Scientist: The target is a bacterial addiction module antitoxin, possibly just one domain of it. The site spans a strand near its N-terminus, a helical surface and a short loop. The binder is a nanobody, numbered sequentially along its chain.

Target: MAIYYSAAFKRQVKRLVQRYPKIRDDIQPTIHALESGKTPGNRIQGTGCVLYKVRIKNTSAARGKSGGYRIIYYLQTANDVLLVTIYSKSEQSDITTSELLSIIKEE

Starting design: QVQLVESGGGLVQAGGSLRLSCAASGSISSVIFWGWYRQAPGKQRELVAAIFEDGDTAYADSVKGRFTLSRDNAKNTVYLQMNSLKPEDTAVYYCNVFTPRNYWGQGTQVTVSS

This is the structural model for those sequences.
Amino acid sequence: MAIYYSAAFKRQVKRLVQRYPKIRDDIQPTIHALESGKTPGNRIQGTGCVLYKVRIKNTSAARGKSGGYRIIYYLQTANDVLLVTIYSKSEQSDITTSELLSIIKEE
Amino acid sequence: QVQLVESGGGLVQAGGSLRLSCAASGSISSVIFWGWYRQAPGKQRELVAAIFEDGDTAYADSVKGRFTLSRDNAKNTVYLQMNSLKPEDTAVYYCNVFTPRNYWGQGTQVTVSS
């Protein structure tokens, strides 16, 4: 499957990497799973889009119970995946459906 | 389909300088960052410096003020200027382009003798 990064996803990684320098390595297993055709995480209901939320460990953070990162991705077609956004649960509440759809529309 | 070729490593005395280059042999687009990692024997690989699409840079605390990352879009190349080198900077330095495919160079050895 082909993987694409949204502008929002790129901005969040830029912001997060300064505090969490291992973020690239933390993201890679999810990217590999998606490329192989797997769909890790749980479906987000009620959006009209095929959206998933997956939790990943933040190995840069000292507190393992802080919740790690959340990645939101969108199965645009049978062969295309858009990484919609990423955030640290220690820094922000869950993203809203409205925010997710706005990001997708910009793509 | 992108190949990364590092150059500029070598042996240098403490306090000296080296300039690493990483040339890409293909079209690079949709990049989160282009930068350098390093790995010393027996240690975890660590991010050294990254340049983002907007031209902003980030550095590991251990190299701030000593290392400067720059990008030449016309040559499809990034440069890491390493000044005031210390023995603890001794490592294999890897160029990385963070895209969905996540391209790596083969590594270039930097050895800083005391």

Colleague: All the structures and binding outcomes here are computed, not measured.

Scientist: The first step changes the binder's asparagine 96 to leucine, in CDR3. Is that likely to harm binding?

Colleague: Yes, it is predicted to be harmful, so Asn96 stays. Leucine packs against the target's Arg24, which asparagine only grazes, but the binder's Phe33 and Tyr37 stop packing there. It may crowd these neighbours.

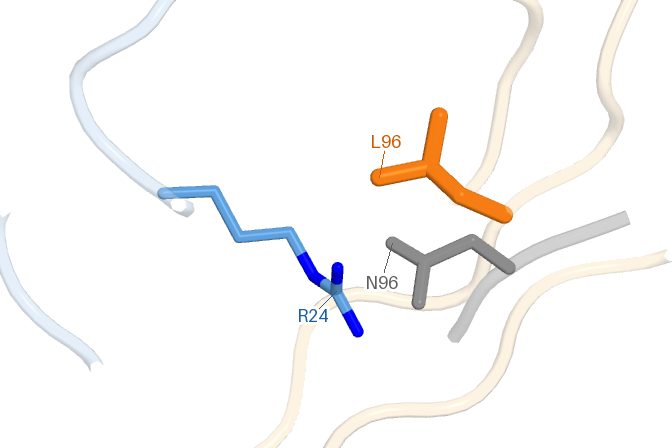
Asparagine 96 to leucine beside Arg24, with the old side chain gray, the new one orange and target residues blue. Throughout, dashed lines are the polar contacts of just the one model drawn; some don't hold up in repeat predictions, and the text doesn't count them.

Scientist: Is proline 100 to tryptophan, also in CDR3, a gain in affinity?

Colleague: Yes, predicted affinity improves, making this the best design so far. Proline packs on the target's Ile3 and Tyr5. Tryptophan keeps Ile3, reaches Glu35 and hydrogen-bonds to Tyr5 through its backbone. The broad ring probably helps by covering more surface.

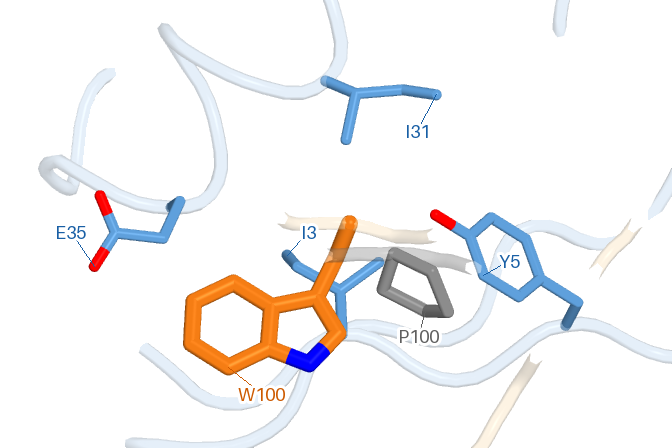
Proline 100 to tryptophan, with the target's Ile3, Tyr5, Ile31 and Glu35.

Scientist: Does aspartate 56 to asparagine, in CDR2, favour or disfavour complex formation?

Colleague: It is strongly disfavoured in the prediction, and is dropped. Aspartate packs against the target's Lys14 and forms a salt bridge with it. With asparagine, similar in shape but neutral, no reliable pose emerges, suggesting that the charge matters.

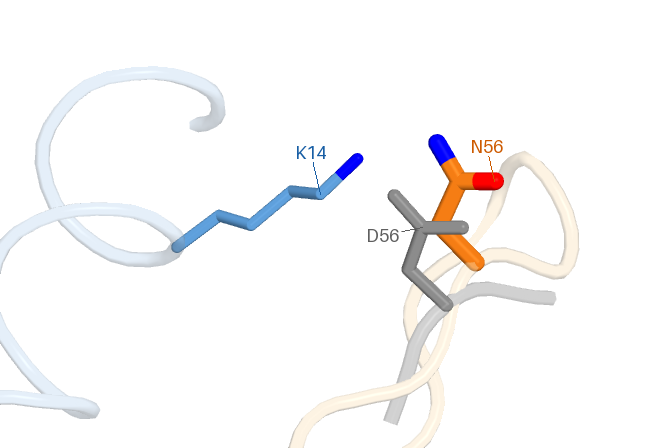
Aspartate 56 to asparagine, with the target's Lys14.

Scientist: Suppose we change the new tryptophan 100 to tyrosine. Would the binder be poorer?

Colleague: No, it is predicted to be about as good, and Trp100 stays. Tyrosine preserves the contacts with the target's Ile3, Tyr5 and Glu35, adding a hydrogen bond to Gln28. Either ring seems to serve.

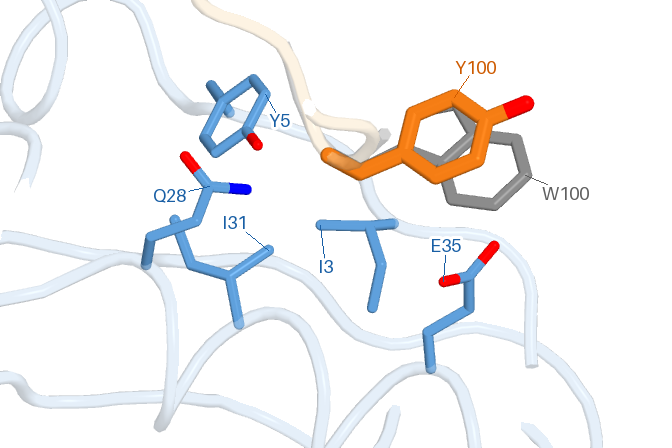
Tryptophan 100 to tyrosine, with the target's Ile3, Tyr5, Gln28, Ile31 and Glu35.

Scientist: Is phenylalanine 52 to tyrosine, in CDR2, an upgrade over the best design so far?

Colleague: No, it is a large predicted downgrade, so Phe52 stays. Phenylalanine lies against the target's Lys14 and Val17, while tyrosine keeps only Lys14. The pose shifts, and the binder's Ile32 leaves the target's Tyr5 and Val13. The added hydroxyl may fit poorly on this greasy patch.

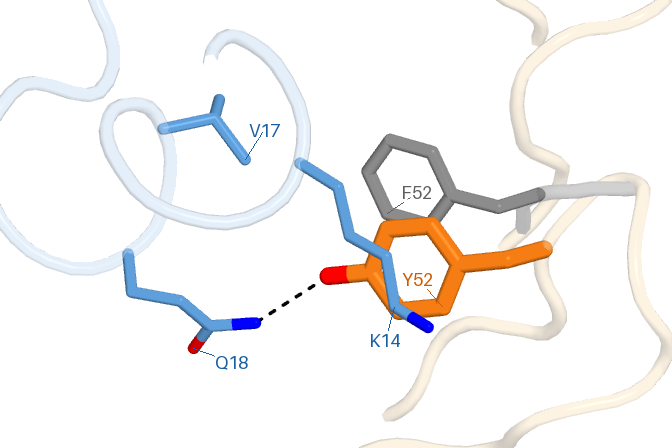
Phenylalanine 52 to tyrosine, with the target's Lys14, Val17 and Gln18.

Scientist: Is serine 30 to asparagine, in CDR1, likely to be harmful?

Colleague: No, it is expected to help, and joins Trp100 in the best design so far. Both side chains pack on the target's Tyr5, but asparagine also hydrogen-bonds to the backbone of Ile3. Its longer amide plausibly reaches a strand edge that serine cannot.

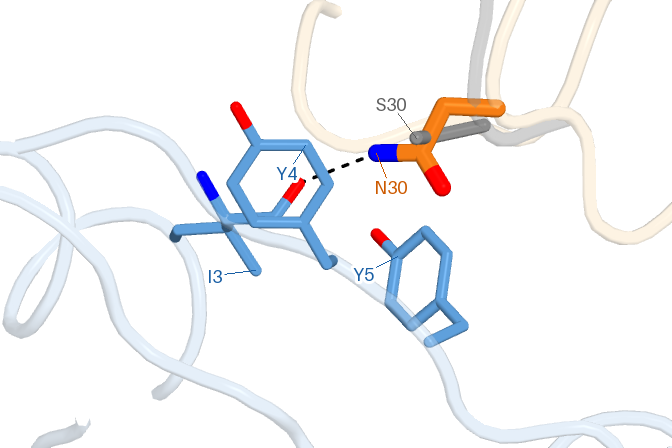
Serine 30 to asparagine, with the target's Ile3, Tyr4 and Tyr5.

Scientist: Does affinity rise with isoleucine 28 to leucine in CDR1, plus threonine 99 to serine and tryptophan 100 to proline in CDR3?

Colleague: Yes, predicted affinity improves, and all three carry forward. Binder position 28 has no lasting contact either way, and 99 only brushes the target. Proline gives up Glu35 and again packs on the target's Ile3 and Tyr5. The binder's Asn30 moves its hydrogen bond to the backbone of Tyr5, and its Ile32 gains the target's Lys10. No single change can take the credit, but a large ring at 100 is evidently optional.

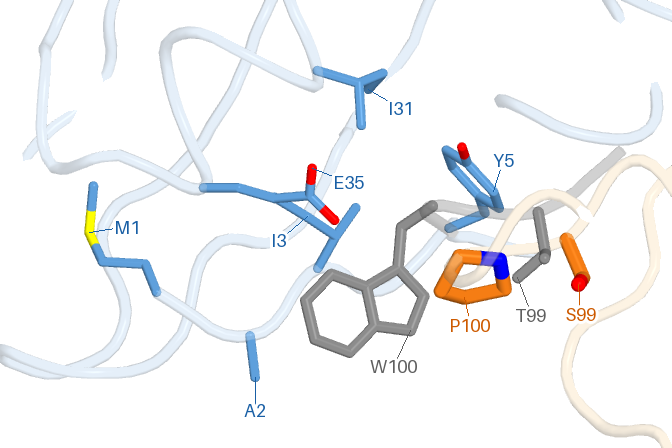
Tryptophan 100 to proline and threonine 99 to serine, with the target's Ile3, Tyr5, Ile31 and Glu35.

Scientist: How does complex formation respond to phenylalanine 52 to tyrosine, aspartate 56 to asparagine and threonine 57 to asparagine, all in CDR2?

Colleague: It is heavily disfavoured in the prediction, and none is kept. No dependable pose remains. The binder's Thr57 has no steady contact to lose, but the other two changes disturb partners of the target's Lys14, and each is damaging alone.

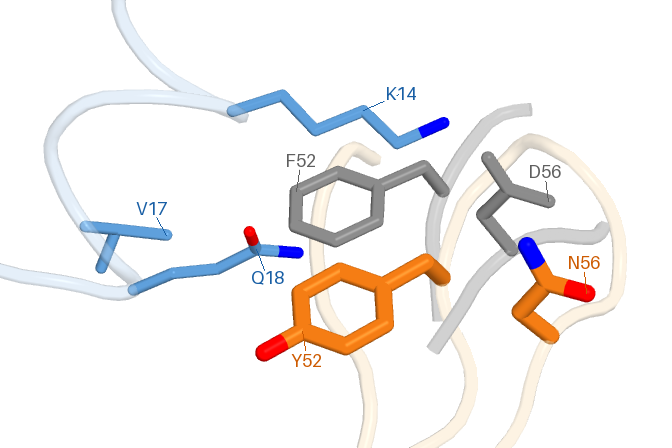
Phenylalanine 52 to tyrosine and aspartate 56 to asparagine, with the target's Lys14, Val17 and Gln18.

Scientist: Suppose we make isoleucine 32 to leucine in CDR1, with phenylalanine 52 to leucine and tyrosine 59 to histidine in CDR2. A poorer binder?

Colleague: Yes, predicted to be far poorer, so all are discarded. The binder's Ile32 nestles among the target's Tyr5, Phe9, Lys10 and Val13, Phe52 covers Lys14 and Val17, and Tyr59 skims Gln18. The variant has no trustworthy pose. Shape may matter as well as greasiness, though the changes can't be separated.

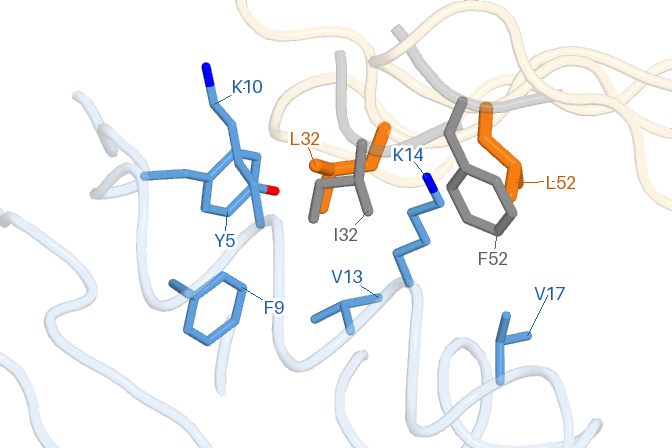
Isoleucine 32 to leucine and phenylalanine 52 to leucine, with the target's Tyr5, Phe9, Lys10, Val13, Lys14 and Val17.

Scientist: Is phenylalanine 98 to threonine, in CDR3, an upgrade?

Colleague: No, it is a steep predicted downgrade, and Phe98 stays. The ring packs on the target's Arg24 and Ile27, whereas threonine offers just a hydrogen bond to Arg24. That apparently cannot replace a flat surface against arginine and a hydrophobic neighbour.

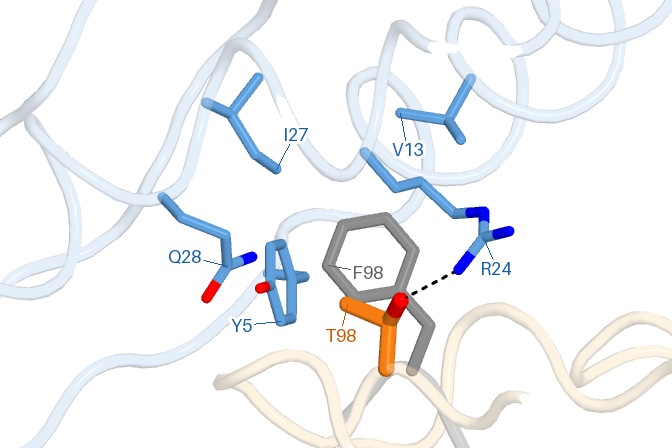
Phenylalanine 98 to threonine, with the target's Arg24, Ile27 and Gln28.

Scientist: Is phenylalanine 52 to tyrosine, alone on the best design so far, likely to hurt?

Colleague: Yes, it is predicted to hurt badly, and is set aside. Again the ring keeps the target's Lys14 but loses Val17, and the binder's Ile32 comes away from Phe9 and Val13. Seeing this in two backgrounds strengthens the case against the hydroxyl.

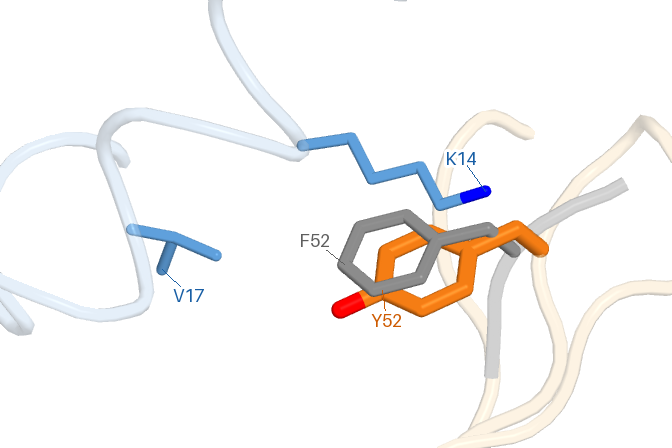
Phenylalanine 52 to tyrosine, with the target's Lys14 and Val17.

Scientist: Does glutamate 53 to phenylalanine, in CDR2, gain affinity?

Colleague: No, predicted affinity falls sharply, so Glu53 stays. Its salt bridge with the target's Lys10 gives way to packing on Lys10 and Arg11, and the binder's Arg45 loses its bridge to the target's Asp25. This positive patch seems to prefer an acid.

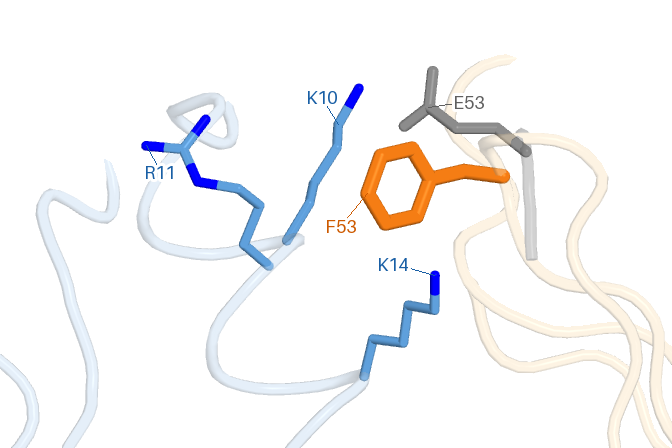
Glutamate 53 to phenylalanine, with the target's Lys10, Arg11 and Lys14.

Scientist: Is the complex favoured or disfavoured by threonine 57 to serine, in CDR2?

Colleague: Neither, as modelled, and Thr57 remains. Threonine makes no steady contact and serine only grazes the target's Gln18, so losing the methyl group probably matters little.

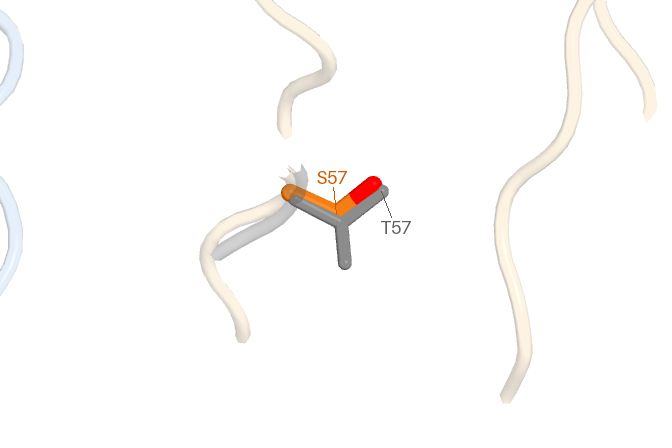
Threonine 57 to serine, with no target residue near enough to draw.

Scientist: Suppose aspartate 56 to asparagine and alanine 58 to glycine in CDR2 accompany phenylalanine 98 to leucine in CDR3. Would binding be poorer?

Colleague: Yes, much poorer in the prediction, and none carries forward. No credible pose appears. The changes remove a charge facing the target's Lys14, a methyl group near Val17 and Gln18, and the ring on Arg24 and Ile27. Given its effect alone, Asn56 could suffice to explain this.

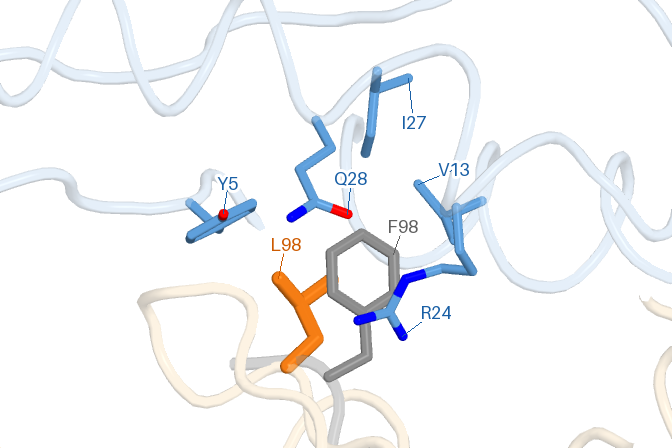
Phenylalanine 98 to leucine, with the target's Arg24, Ile27 and Gln28.

Scientist: Are aspartate 54 to asparagine and aspartate 56 to leucine in CDR2, with proline 100 to tyrosine in CDR3, an upgrade?

Colleague: No, a major predicted downgrade, so they are dropped. Both aspartates form salt bridges with the target's Lys14, proline rests on Ile3 and Tyr5, and the variant cannot be placed reliably. Since Tyr100 is tolerated in an earlier design, the lost charges are the likelier cause.

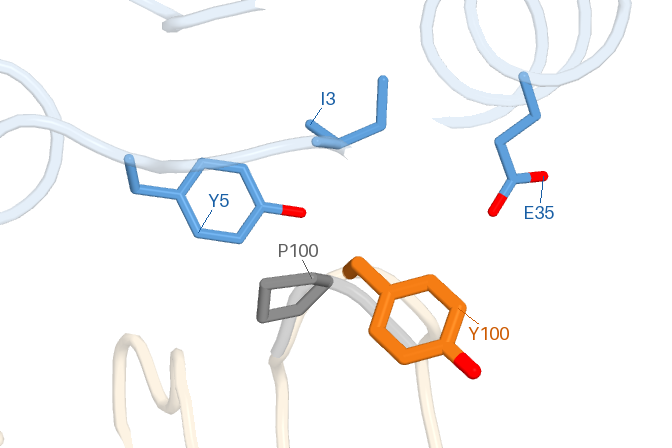
Proline 100 to tyrosine, with the target's Ile3, Tyr5 and Glu35.

Scientist: Is proline 100 to arginine likely to be harmful?

Colleague: Yes, it is expected to be very harmful, and Pro100 stays. Arginine keeps the target's Ile3 but not the packing on Tyr5, and the binder's Asn30 loses its hydrogen bond. A flexible, charged chain may suit this strand less than the rings of proline, tryptophan or tyrosine.

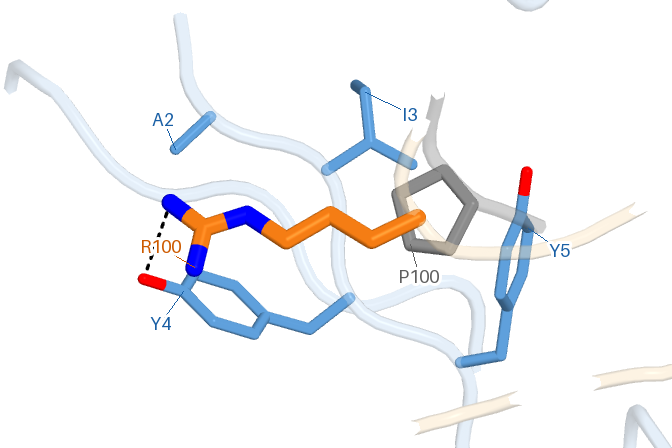
Proline 100 to arginine, with the target's Ile3, Tyr4 and Tyr5.

Scientist: Does alanine 58 to valine, in CDR2, raise affinity?

Colleague: No, predicted affinity is about unchanged, and Ala58 remains. Valine packs on the target's Val17 and Gln18, which alanine only skims. There seems to be room, but the contacts don't explain why filling it brings no gain.

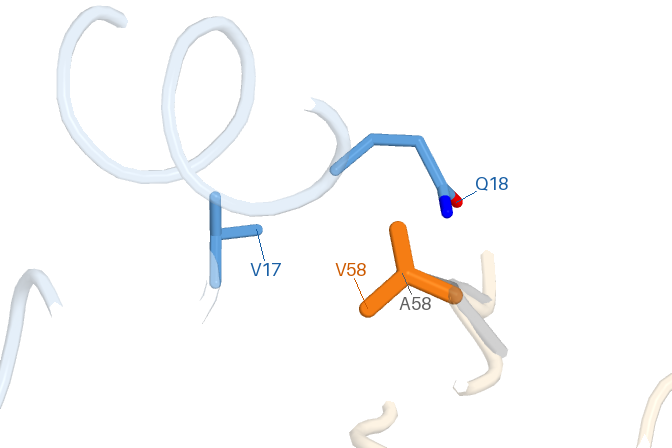
Alanine 58 to valine, with the target's Val17 and Gln18.

Scientist: Does phenylalanine 98 to leucine, on its own, favour or disfavour the complex?

Colleague: It is strongly disfavoured in the model, so Phe98 stays. Leucine loses the packing on the target's Arg24 and only brushes Tyr5, Ile27 and Gln28. Together with the threonine result, this suggests a need for the ring's size and flatness.

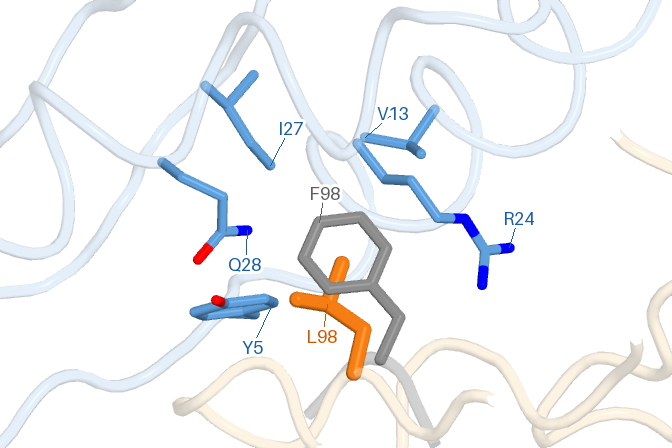
Phenylalanine 98 to leucine, with the target's Tyr5, Arg24, Ile27 and Gln28.

Scientist: Suppose we change asparagine 96 to aspartate, in CDR3. Would the binder be poorer?

Colleague: Yes, it is predicted to be poorer, and Asn96 stays. Aspartate turns a glancing contact with the target's Arg24 into packing and a salt bridge, but the binder's Tyr37 loses its hydrogen bond to that arginine. Like leucine, it may engage Arg24 at the expense of existing partners.

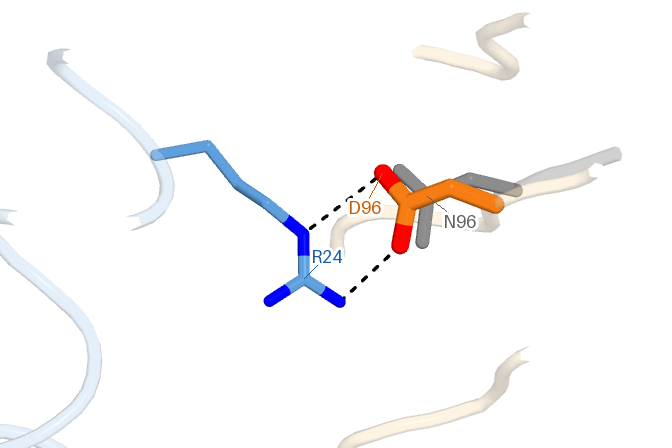
Asparagine 96 to aspartate, with the target's Arg24.

Scientist: Which design is best overall?

Colleague: The one carrying isoleucine 28 to leucine, serine 30 to asparagine and threonine 99 to serine, with proline back at 100. It is predicted to bind far better than the start, with a confidently modelled interface.

Final design: QVQLVESGGGLVQAGGSLRLSCAASGSLSNVIFWGWYRQAPGKQRELVAAIFEDGDTAYADSVKGRFTLSRDNAKNTVYLQMNSLKPEDTAVYYCNVFSPRNYWGQGTQVTVSS

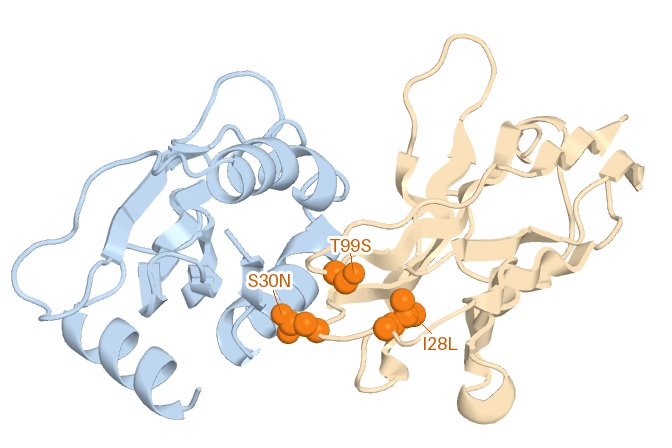
The final complex, target pale blue and binder pale orange, with side chains that differ from the start as orange spheres.

Scientist: So what does this target want from a binder?

Colleague: The predictions favour acids facing its lysines: Glu53 for Lys10, and Asp56, probably helped by Asp54, for Lys14. They favour phenylalanine at binder position 52, against Lys14 and Val17, and at 98, against Arg24 and Ile27. Along the target's strand, they favour Asn30 bonding to the backbone and a ring at 100, with Ile32 packed between strand and helix.

The binder's Phe33, Tyr37 and Trp104 also surround the target's Arg24, while its Gln44 and Arg45 meet the target's Lys22 and Asp25, though none of these is varied. Binder positions 57 and 58 tolerate the small changes tried.

The predictions argue against removing the charge at 53 or 56, adding a hydroxyl at 52, shrinking 98, placing arginine at 100, or pressing on Arg24 from 96. A new contact can cost the ones around it.